# Swaps in a nanobody against the LexA repressor

The target is the repressor LexA from Bacillota: MEKKGLIRRDPTKPRAIELLNQEESESFNNFAQTVARVPVVGKVTAGVPITATENIEDYFPLPDHYTRDGEIFMLSVVGDSMIEAGIHNGDYVIVRQQQTANNGDIVVAMTEDDEATVKTFYKEKDHIRLQPENPTMEPLRLKHVTILGKVVGLFRDLN

The starting nanobody, numbered sequentially rather than by an antibody scheme: EVKLVESGGGLVQPGGSLRLSCAASGSTSRILIMGWYRQTPGKQRDLVADISRRGWIYYGDSVKGRFTISRDNTKNTVYLQMNSLKPEDTAVYYCYGMDSSAREYWGQGTQVTVSS

Folding the sequences together gives this model.
């Protein structure tokens, strides 16, 4: 029993969405938007997959379309190293898992001390610079850095 | 393992209200998501609402504004307050749980019927 929906395919494949162009777009027989359950990770340890079960402390709901371009996880931010980028202590960064970055990307990276850090990434001639966005802090200059992912979003609970 | 037991279903008139409860028992310390799905005959189960351990909530579009999910972590119980019920809400409602290993748990289901 279907009230409304524009589906071009097999009944096993739900689709989009909210718009009103009924002719060809046909959001006709569309299913309710599904939610991706994004893992919120507490501790990140070198050599252990980011989303290993012992690291997952909760799940955060995101609409599916926000996760279509890769695996997403979230980490809480501790400290003020990115305050000039608008990232505050207690925020959650939304991170797309990836092992590379472009200059100017905000990344989650593992340092030599096996701690994750959020910094702006720059590749320089013979090293990587992990730049805090805080004028009172010095950058880290490292020959080797493990990139865990790129920050693509931010969640802040204002209560 | 984890066992989920629903209660609160029944027959109600359009515009009425019902409150569903679901208590989890067993190895519940790592249940991160609790929530509700519903199924009408001939269709797949649809997510109605879920709530994370920290209280992050998602509502399906068809129930947003009418249904309220809440959770008591000390009792390992999730609740669904259903207001302004419509005939289209008629379905079997299943309690849902997911633990930190992404293992899913389902209740037996409770019938909700909205009819005059």
């Amino acid at each position: 029993m279907e009230k409304k929906g524009l589906i071009r395919r097999d009944p096993t494949k739900p689709r989009a969405i909210e718009l009103l162009n009924q002719e060809e777009s046909e959001s006709f027989n569309n299913f309710a938007q599904t939610v991706a359950r994004v893992p919120v990770v507490g501790k990140v340890t070198a050599g252990v997959p980011i989303t290993a079960t012992e690291n997952i402390e909760d799940y955060f709901p995101l609409p599916d379309h926000y996760t279509r371009d890769g695996e997403i996880f979230m980490l809480s931010v501790v400290g003020d190293s990115m305050i000039e980028a608008g990232i505050h202590n207690g925020d959650y960064v939304i991170v797309r898992q990836q092992q590379t970055a472009n200059n100017g990307d905000i990344v989650v990276a593992m340092t030599e001390d096996d701690e994750a850090t959020v910094k702006t990434f720059y590749k320089e001639k013979d090293h990587i610079r992990l730049q805090p966005e805080n004028p009172t802090m010095e950058p880290l200059r490292l020959k080797h850095v493990t990139i865990l992912g790129k920050v693509v979003g931010l969640f802040r609970d204002l209560n | 393992e984890v066992k989920l037991v629903e209660s609160g279903g029944g027959l109600v008139q359009p515009g009425g209200s019902l409150r569903l409860s679901c208590a989890a028992s067993g190895s519940t310390s790592r249940i991160l998501i609790m929530g509700w799905y519903r199924q009408t005959p001939g269709k797949q189960r649809d997510l109605v609402a879920d709530i994370s351990r920290r209280g992050w909530i998602y509502y399906g579009d068809s129930v947003k504004g009418r249904f309220t999910i809440s959770r008591d972590n000390t009792k390992n119980t999730v609740y669904l307050q259903m207001n302004s019920l419509k005939p289209e809400d008629t379905a079997v409602y299943y309690c849902y749980g997911m633990d930190s290993s992404a293992r899913e748990y389902w209740g037996q289901g409770t019938q909700v019927t909205v009819s005059s």

Every structure and binding outcome here is computed, not measured.

## S52R and R54K

Following S52R and R54K in CDR2, the binder is predicted to bind far less tightly. Binder S52 hydrogen-bonds to target D58; arginine instead reaches the backbone of target Y59 and brings a like charge near target R37. The lysine drops R54's salt bridge to target E57, and the pose shifts. Either swap could contribute.

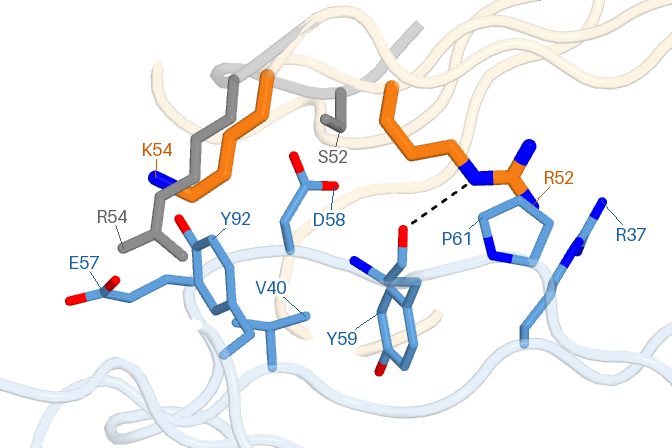
S52R and R54K near target R37, E57, D58 and Y59, with old side chains gray, new ones orange and target residues blue. Each close-up shows one of several predicted models, with close polar atoms joined by dashes; a bond that most other predictions lack is treated as absent in the text.

## W56I and I57T

The predicted call for W56I with I57T in CDR2 is a large loss. The mutant cannot be placed reliably. In the parent sequence, binder W56 lies against target V40, D58, Y59, F60, P61, Y92 and F155, while I57 only grazes target P61. Losing the broad indole ring is the likelier cause.

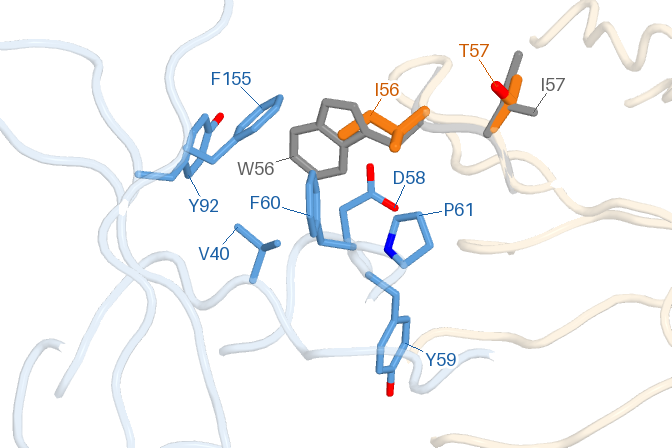
W56I and I57T laid onto the parent's pose, near target F60, P61, Y92 and F155.

## I33W, S52I and E104Q

Predicted affinity falls sharply following I33W, S52I and E104Q, and the pose is uncertain. In the parent, CDR1's I33 rests on target Y59, S52 bonds to target D58, and CDR3's E104 skims target R37. Bulk at 33 and 52 may crowd the interface.

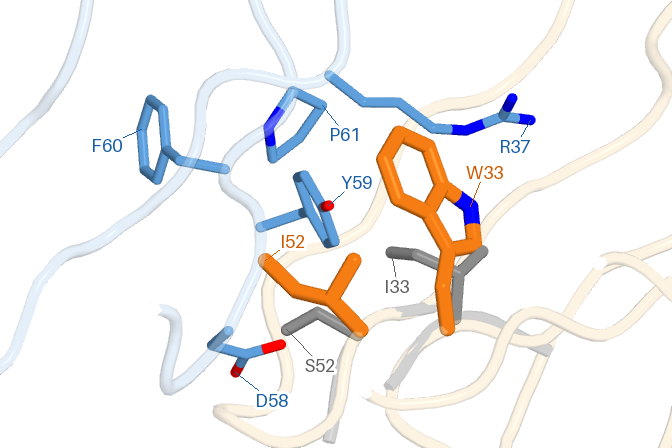
I33W and S52I laid onto the parent's pose, near target R37, D58 and Y59.

## R54K and S100A

In this binder, R54K with S100A boosts predicted binding. The pose shifts: binder K54 gives up the salt bridge to target E57, keeps its backbone bond to target D58 and meets target Y92. In CDR3, where S100 made only glancing contact, A100 forms a backbone hydrogen bond to target Y59. Both swaps enter the parent sequence. That K54 can be part of a gain points toward S52R as the problem in the first mutant.

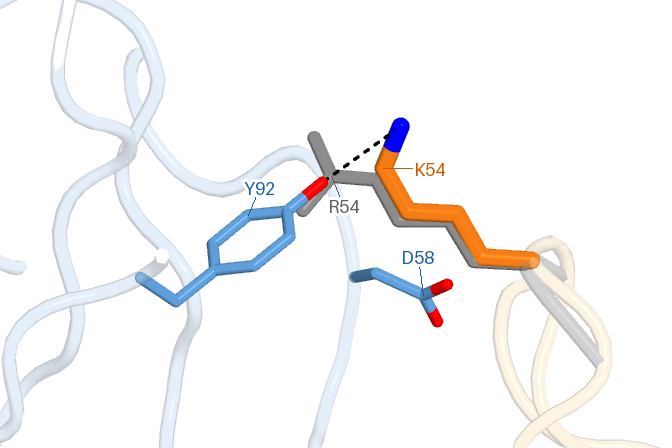
R54K beside target D58 and Y92, with the old binder laid onto the new pose.

## R30S

All told, the R30S mutant is expected to bind more strongly. Binder R30, in CDR1, only brushes target T53, and serine makes no lasting contact. The pose shifts, but the contacts do not explain the gain. R30S joins the parent sequence.

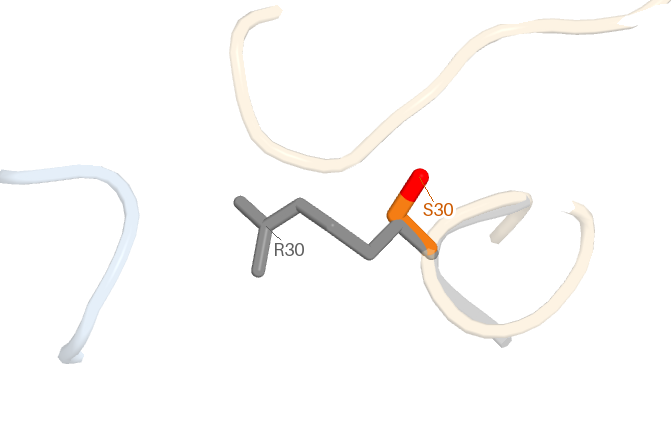
R30S, with the old binder laid onto the new pose and no target residue close enough to draw.

## S52A and S101Q

S52A with S101Q probably makes no difference to predicted binding. Alanine gives up the hydrogen bond to target D58, while CDR3's Q101 rests on target T53 as serine did. Unless the swaps offset each other, small size seems to matter more than the hydroxyl at binder position 52. The parent sequence stays.

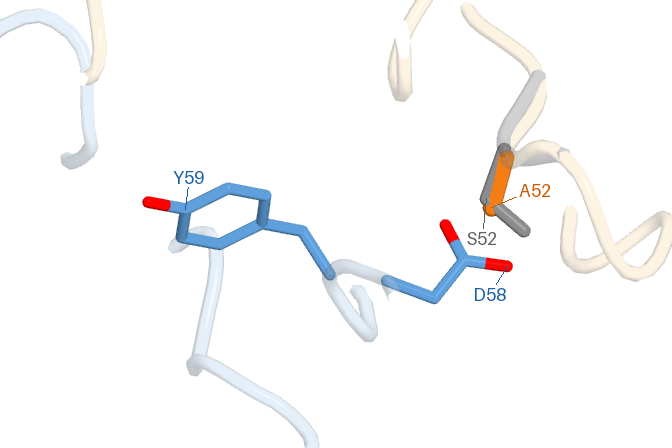
S52A beside target D58 and Y59.

## S52N, Y58W and M98R

Following S52N, Y58W and M98R, the binder is modelled as binding much less tightly. Binder N52 bonds to the backbone of target Y59 instead of to target D58, and CDR2's W58 adds target P61 to its contact with target V35. In CDR3, R98 puts a positive charge beside target R37, where methionine packed without one. Repulsion is a plausible cost, and the shifted pose also pulls binder W56 off target V40 and D58.

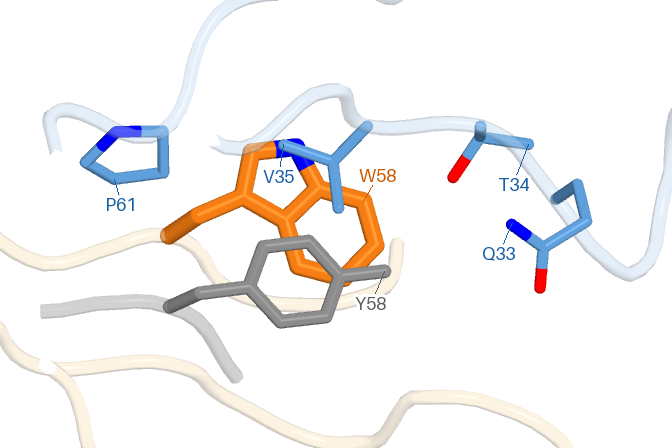
Y58W near target T34, V35 and P61.

## S52D and Y58L

The computed call for S52D with Y58L is a heavy loss. No dependable pose emerges. Aspartate would put a negative charge where binder S52 bonds to the acidic target D58, and leucine removes the ring resting on target V35. Either could be responsible.

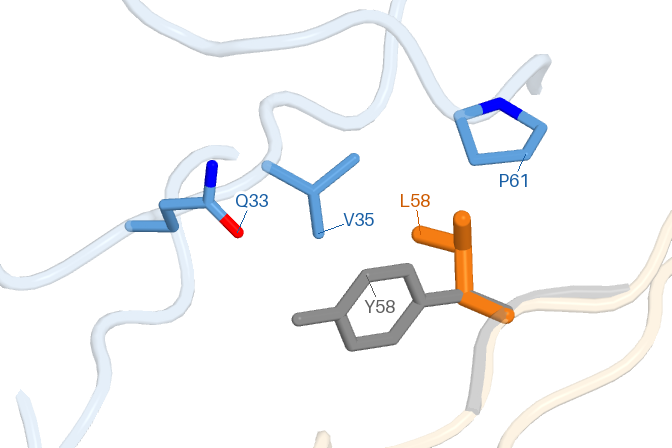
Y58L laid onto the parent's pose, near target Q33, V35 and P61.

## W56Y, Y58D and Y96R

Modelled affinity drops steeply following W56Y, Y58D and Y96R. The binder moves to another surface: its Y56 hydrogen-bonds to target D126 and H127, and its D58 and R96 lightly touch target R141 and E138, respectively. The original site probably suffers from reduced aromatic packing and from an arginine where CDR3's Y96 bonded to target R37.

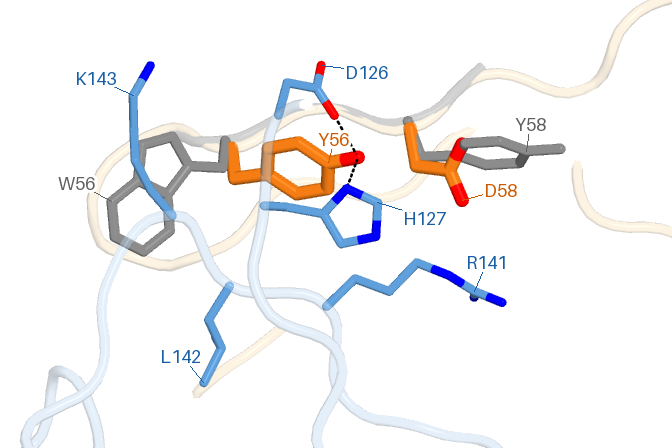
W56Y and Y58D near target D126, H127 and R141, with the old binder laid onto the new pose.

## A100S

In this binder, A100S reduces predicted binding. Serine keeps the backbone bond to target Y59, but the pose shifts and binder S101 leaves target T53. This lone reversal shows that alanine is favored over serine here, perhaps because it seats the loop better.

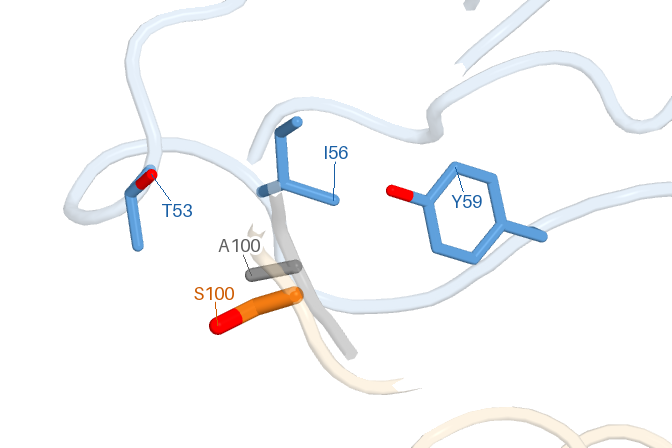
A100S near target T53, I56 and Y59.

## I33V, Y58F and A100L

All told, the I33V, Y58F and A100L mutant is predicted to bind more weakly. Each new binder residue adds a contact: V33 with target R37, F58 with target P61 and L100 with target T53. Yet the pose shifts, and binder S101 again loses target T53. Extra contacts need not mean a better fit, though no single swap can be blamed.

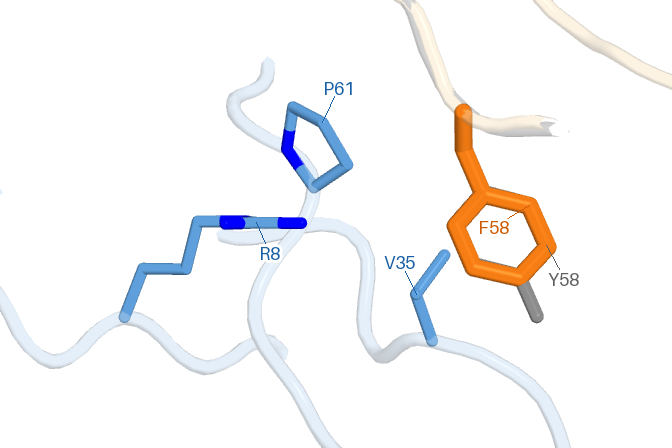
Y58F near target V35 and P61, with the old binder laid onto the new pose.

## D50V, Y96D and A102R

Together, D50V, Y96D and A102R probably improve binding, according to the prediction. The salt bridge to target R37 passes from CDR2's D50 to CDR3's D96, while V50 settles against target P61. Binder R102 hydrogen-bonds to target T51, where alanine made only faint contacts nearby.

As the pose shifts, framework L47 meets target V35, and binder S101 and the D99 backbone bond to target T53 and Y59, respectively. Framework Y37 loses its bond to target R37. Moving the acid may suit this surface by leaving a nonpolar side chain next to the proline, but the credit is shared. All three swaps enter the parent sequence.

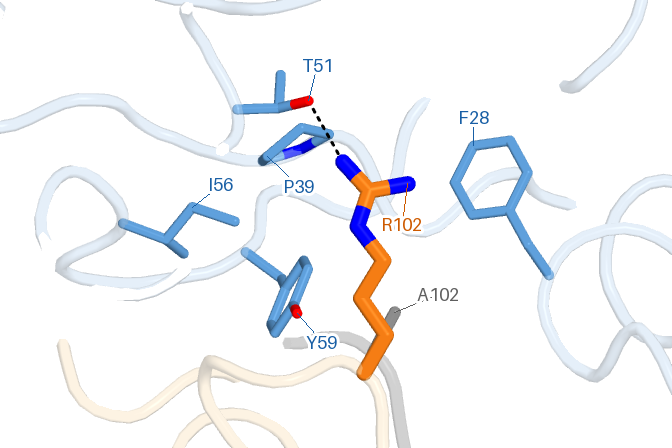
A102R near target T51, I56 and Y59, with the old binder laid onto the new pose.

## L32I, R53H and W56M

Following L32I, R53H and W56M, the binder is expected to hold the target far less tightly. The pose shifts, CDR1's I32 loses target E57, and CDR2's H53 keeps the backbone bond to target D58. Binder M56 retains only target F60 and F155 from tryptophan's patch, which looks like the main cost.

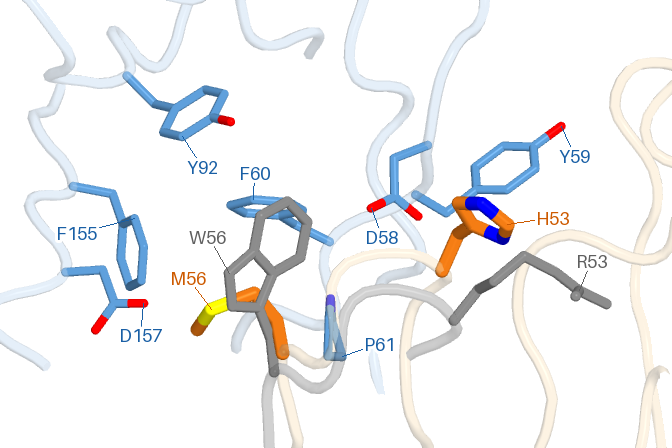
W56M and R53H near target D58, F60, Y92 and F155.

## L32E

The predicted call for L32E is a large loss. Binder L32 lies along target E57, D58 and Y59; glutamate keeps only the tyrosine contact and sets a like charge near target D58. Repulsion probably drives the shift in pose, which separates binder I33 from target Y59 and binder W56 from target V40.

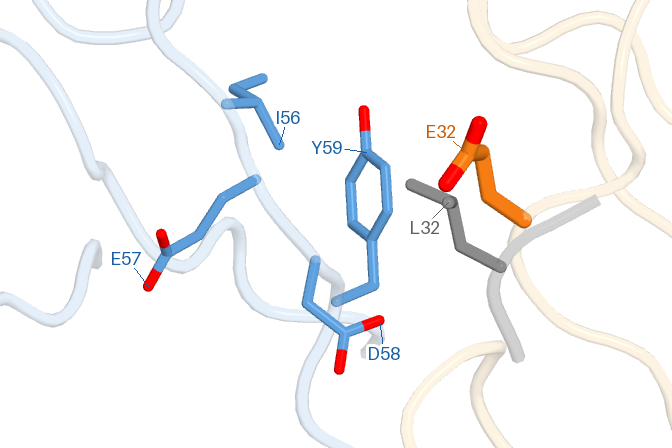
L32E near target E57, D58 and Y59.

## R53L

Predicted affinity is maintained following R53L. Both binder residues bond to target D58 through the backbone, so the arginine's charge appears dispensable despite the acids nearby. The parent sequence keeps R53.

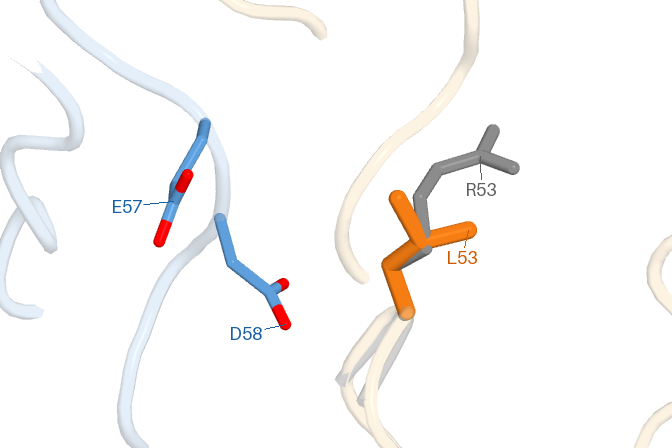
R53L beside target E57 and D58, with the old binder laid onto the new pose.

## L32F, W56S and I57F

In this binder, L32F, W56S and I57F reduce computed binding. Binder S56 touches only target F60, and F57, like isoleucine, just grazes target P61. Binder F32 keeps leucine's contacts and adds target I56. That addition, with new contacts from CDR3, may soften the loss of tryptophan.

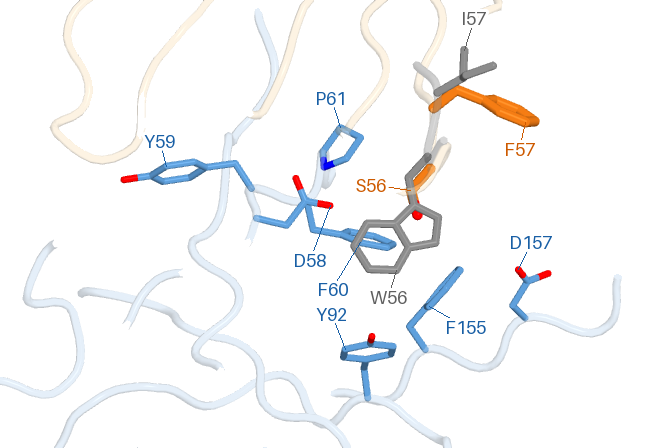
W56S and I57F near target F60, P61, Y92 and F155.

## R102Q

All told, the R102Q mutant is predicted to bind about as well as the parent. Glutamine bonds to the backbone of target T51 and rests on target I56 and Y59, so a positive charge seems unnecessary here. Binder K54 loses a salt bridge to target E57, present in the current parent, at no evident net cost. R102 stays.

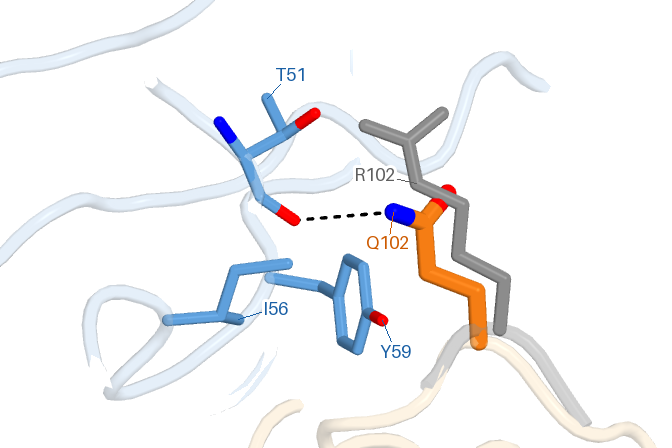
R102Q near target T51, I56 and Y59, with the old binder laid onto the new pose.

## W56L and S101G

W56L with S101G is predicted to impair binding. Binder L56 covers target F60, P61 and F155 but misses V40, D58 and Y92. Glycine removes the hydrogen bond to target T53, and binder S52 loses its bond to target D58. Both swaps may contribute.

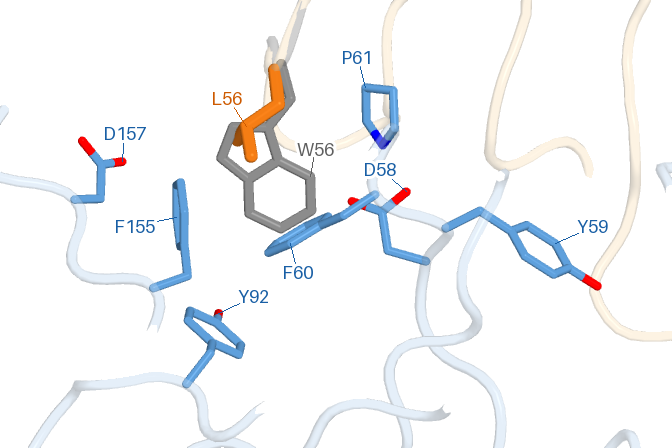
W56L near target F60, P61, Y92 and F155.

## What this target wants from a binder

The best design carries R30S, D50V, R54K, Y96D, S100A and A102R. It has a confidently modelled interface and is predicted to bind far better than the start.

Its sequence is: EVKLVESGGGLVQPGGSLRLSCAASGSTSSILIMGWYRQTPGKQRDLVAVISRKGWIYYGDSVKGRFTISRDNTKNTVYLQMNSLKPEDTAVYYCDGMDASRREYWGQGTQVTVSS

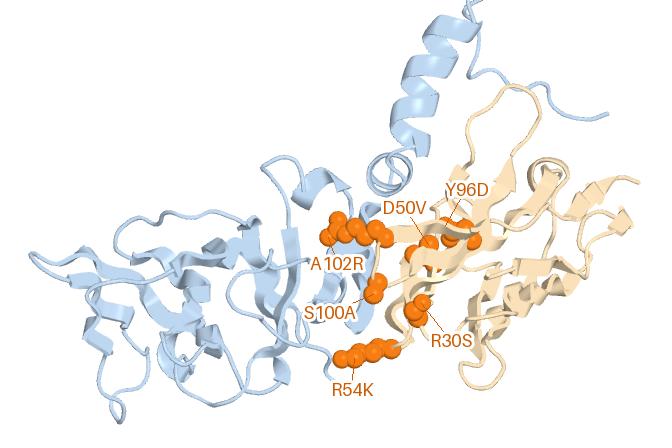
The final complex, with the target pale blue, the binder pale orange and side chains that differ from the start as orange spheres.

The predictions favor tryptophan at binder position 56, spread over the largely hydrophobic patch of target V40, F60, P61, Y92 and F155. Every mutant replacing it fares worse, although each carries other swaps too. Alongside it, binder L47, V50 and Y58 cover target V35 and P61 with nonpolar or aromatic side chains.

Around target R37, the predictions favor acids and uncharged packing: binder D96 and E104 form salt bridges, while I33 and M98 lie against both this arginine and target Y59. Mutants with arginine at binder 52, 96 or 98 all fare much worse.

Along target E57 to Y59, they favor leucine at binder 32, a small residue at 52, and backbone hydrogen bonds from 53, 54 and 99. Avoid an acid at 32, and probably anything larger than serine at 52.

Finally, they favor serine over arginine at binder 30, alanine over serine at 100, and polar side chains at 101 and 102 to meet target T53 and T51. Neither binder position 53 nor 102 appears to need its positive charge.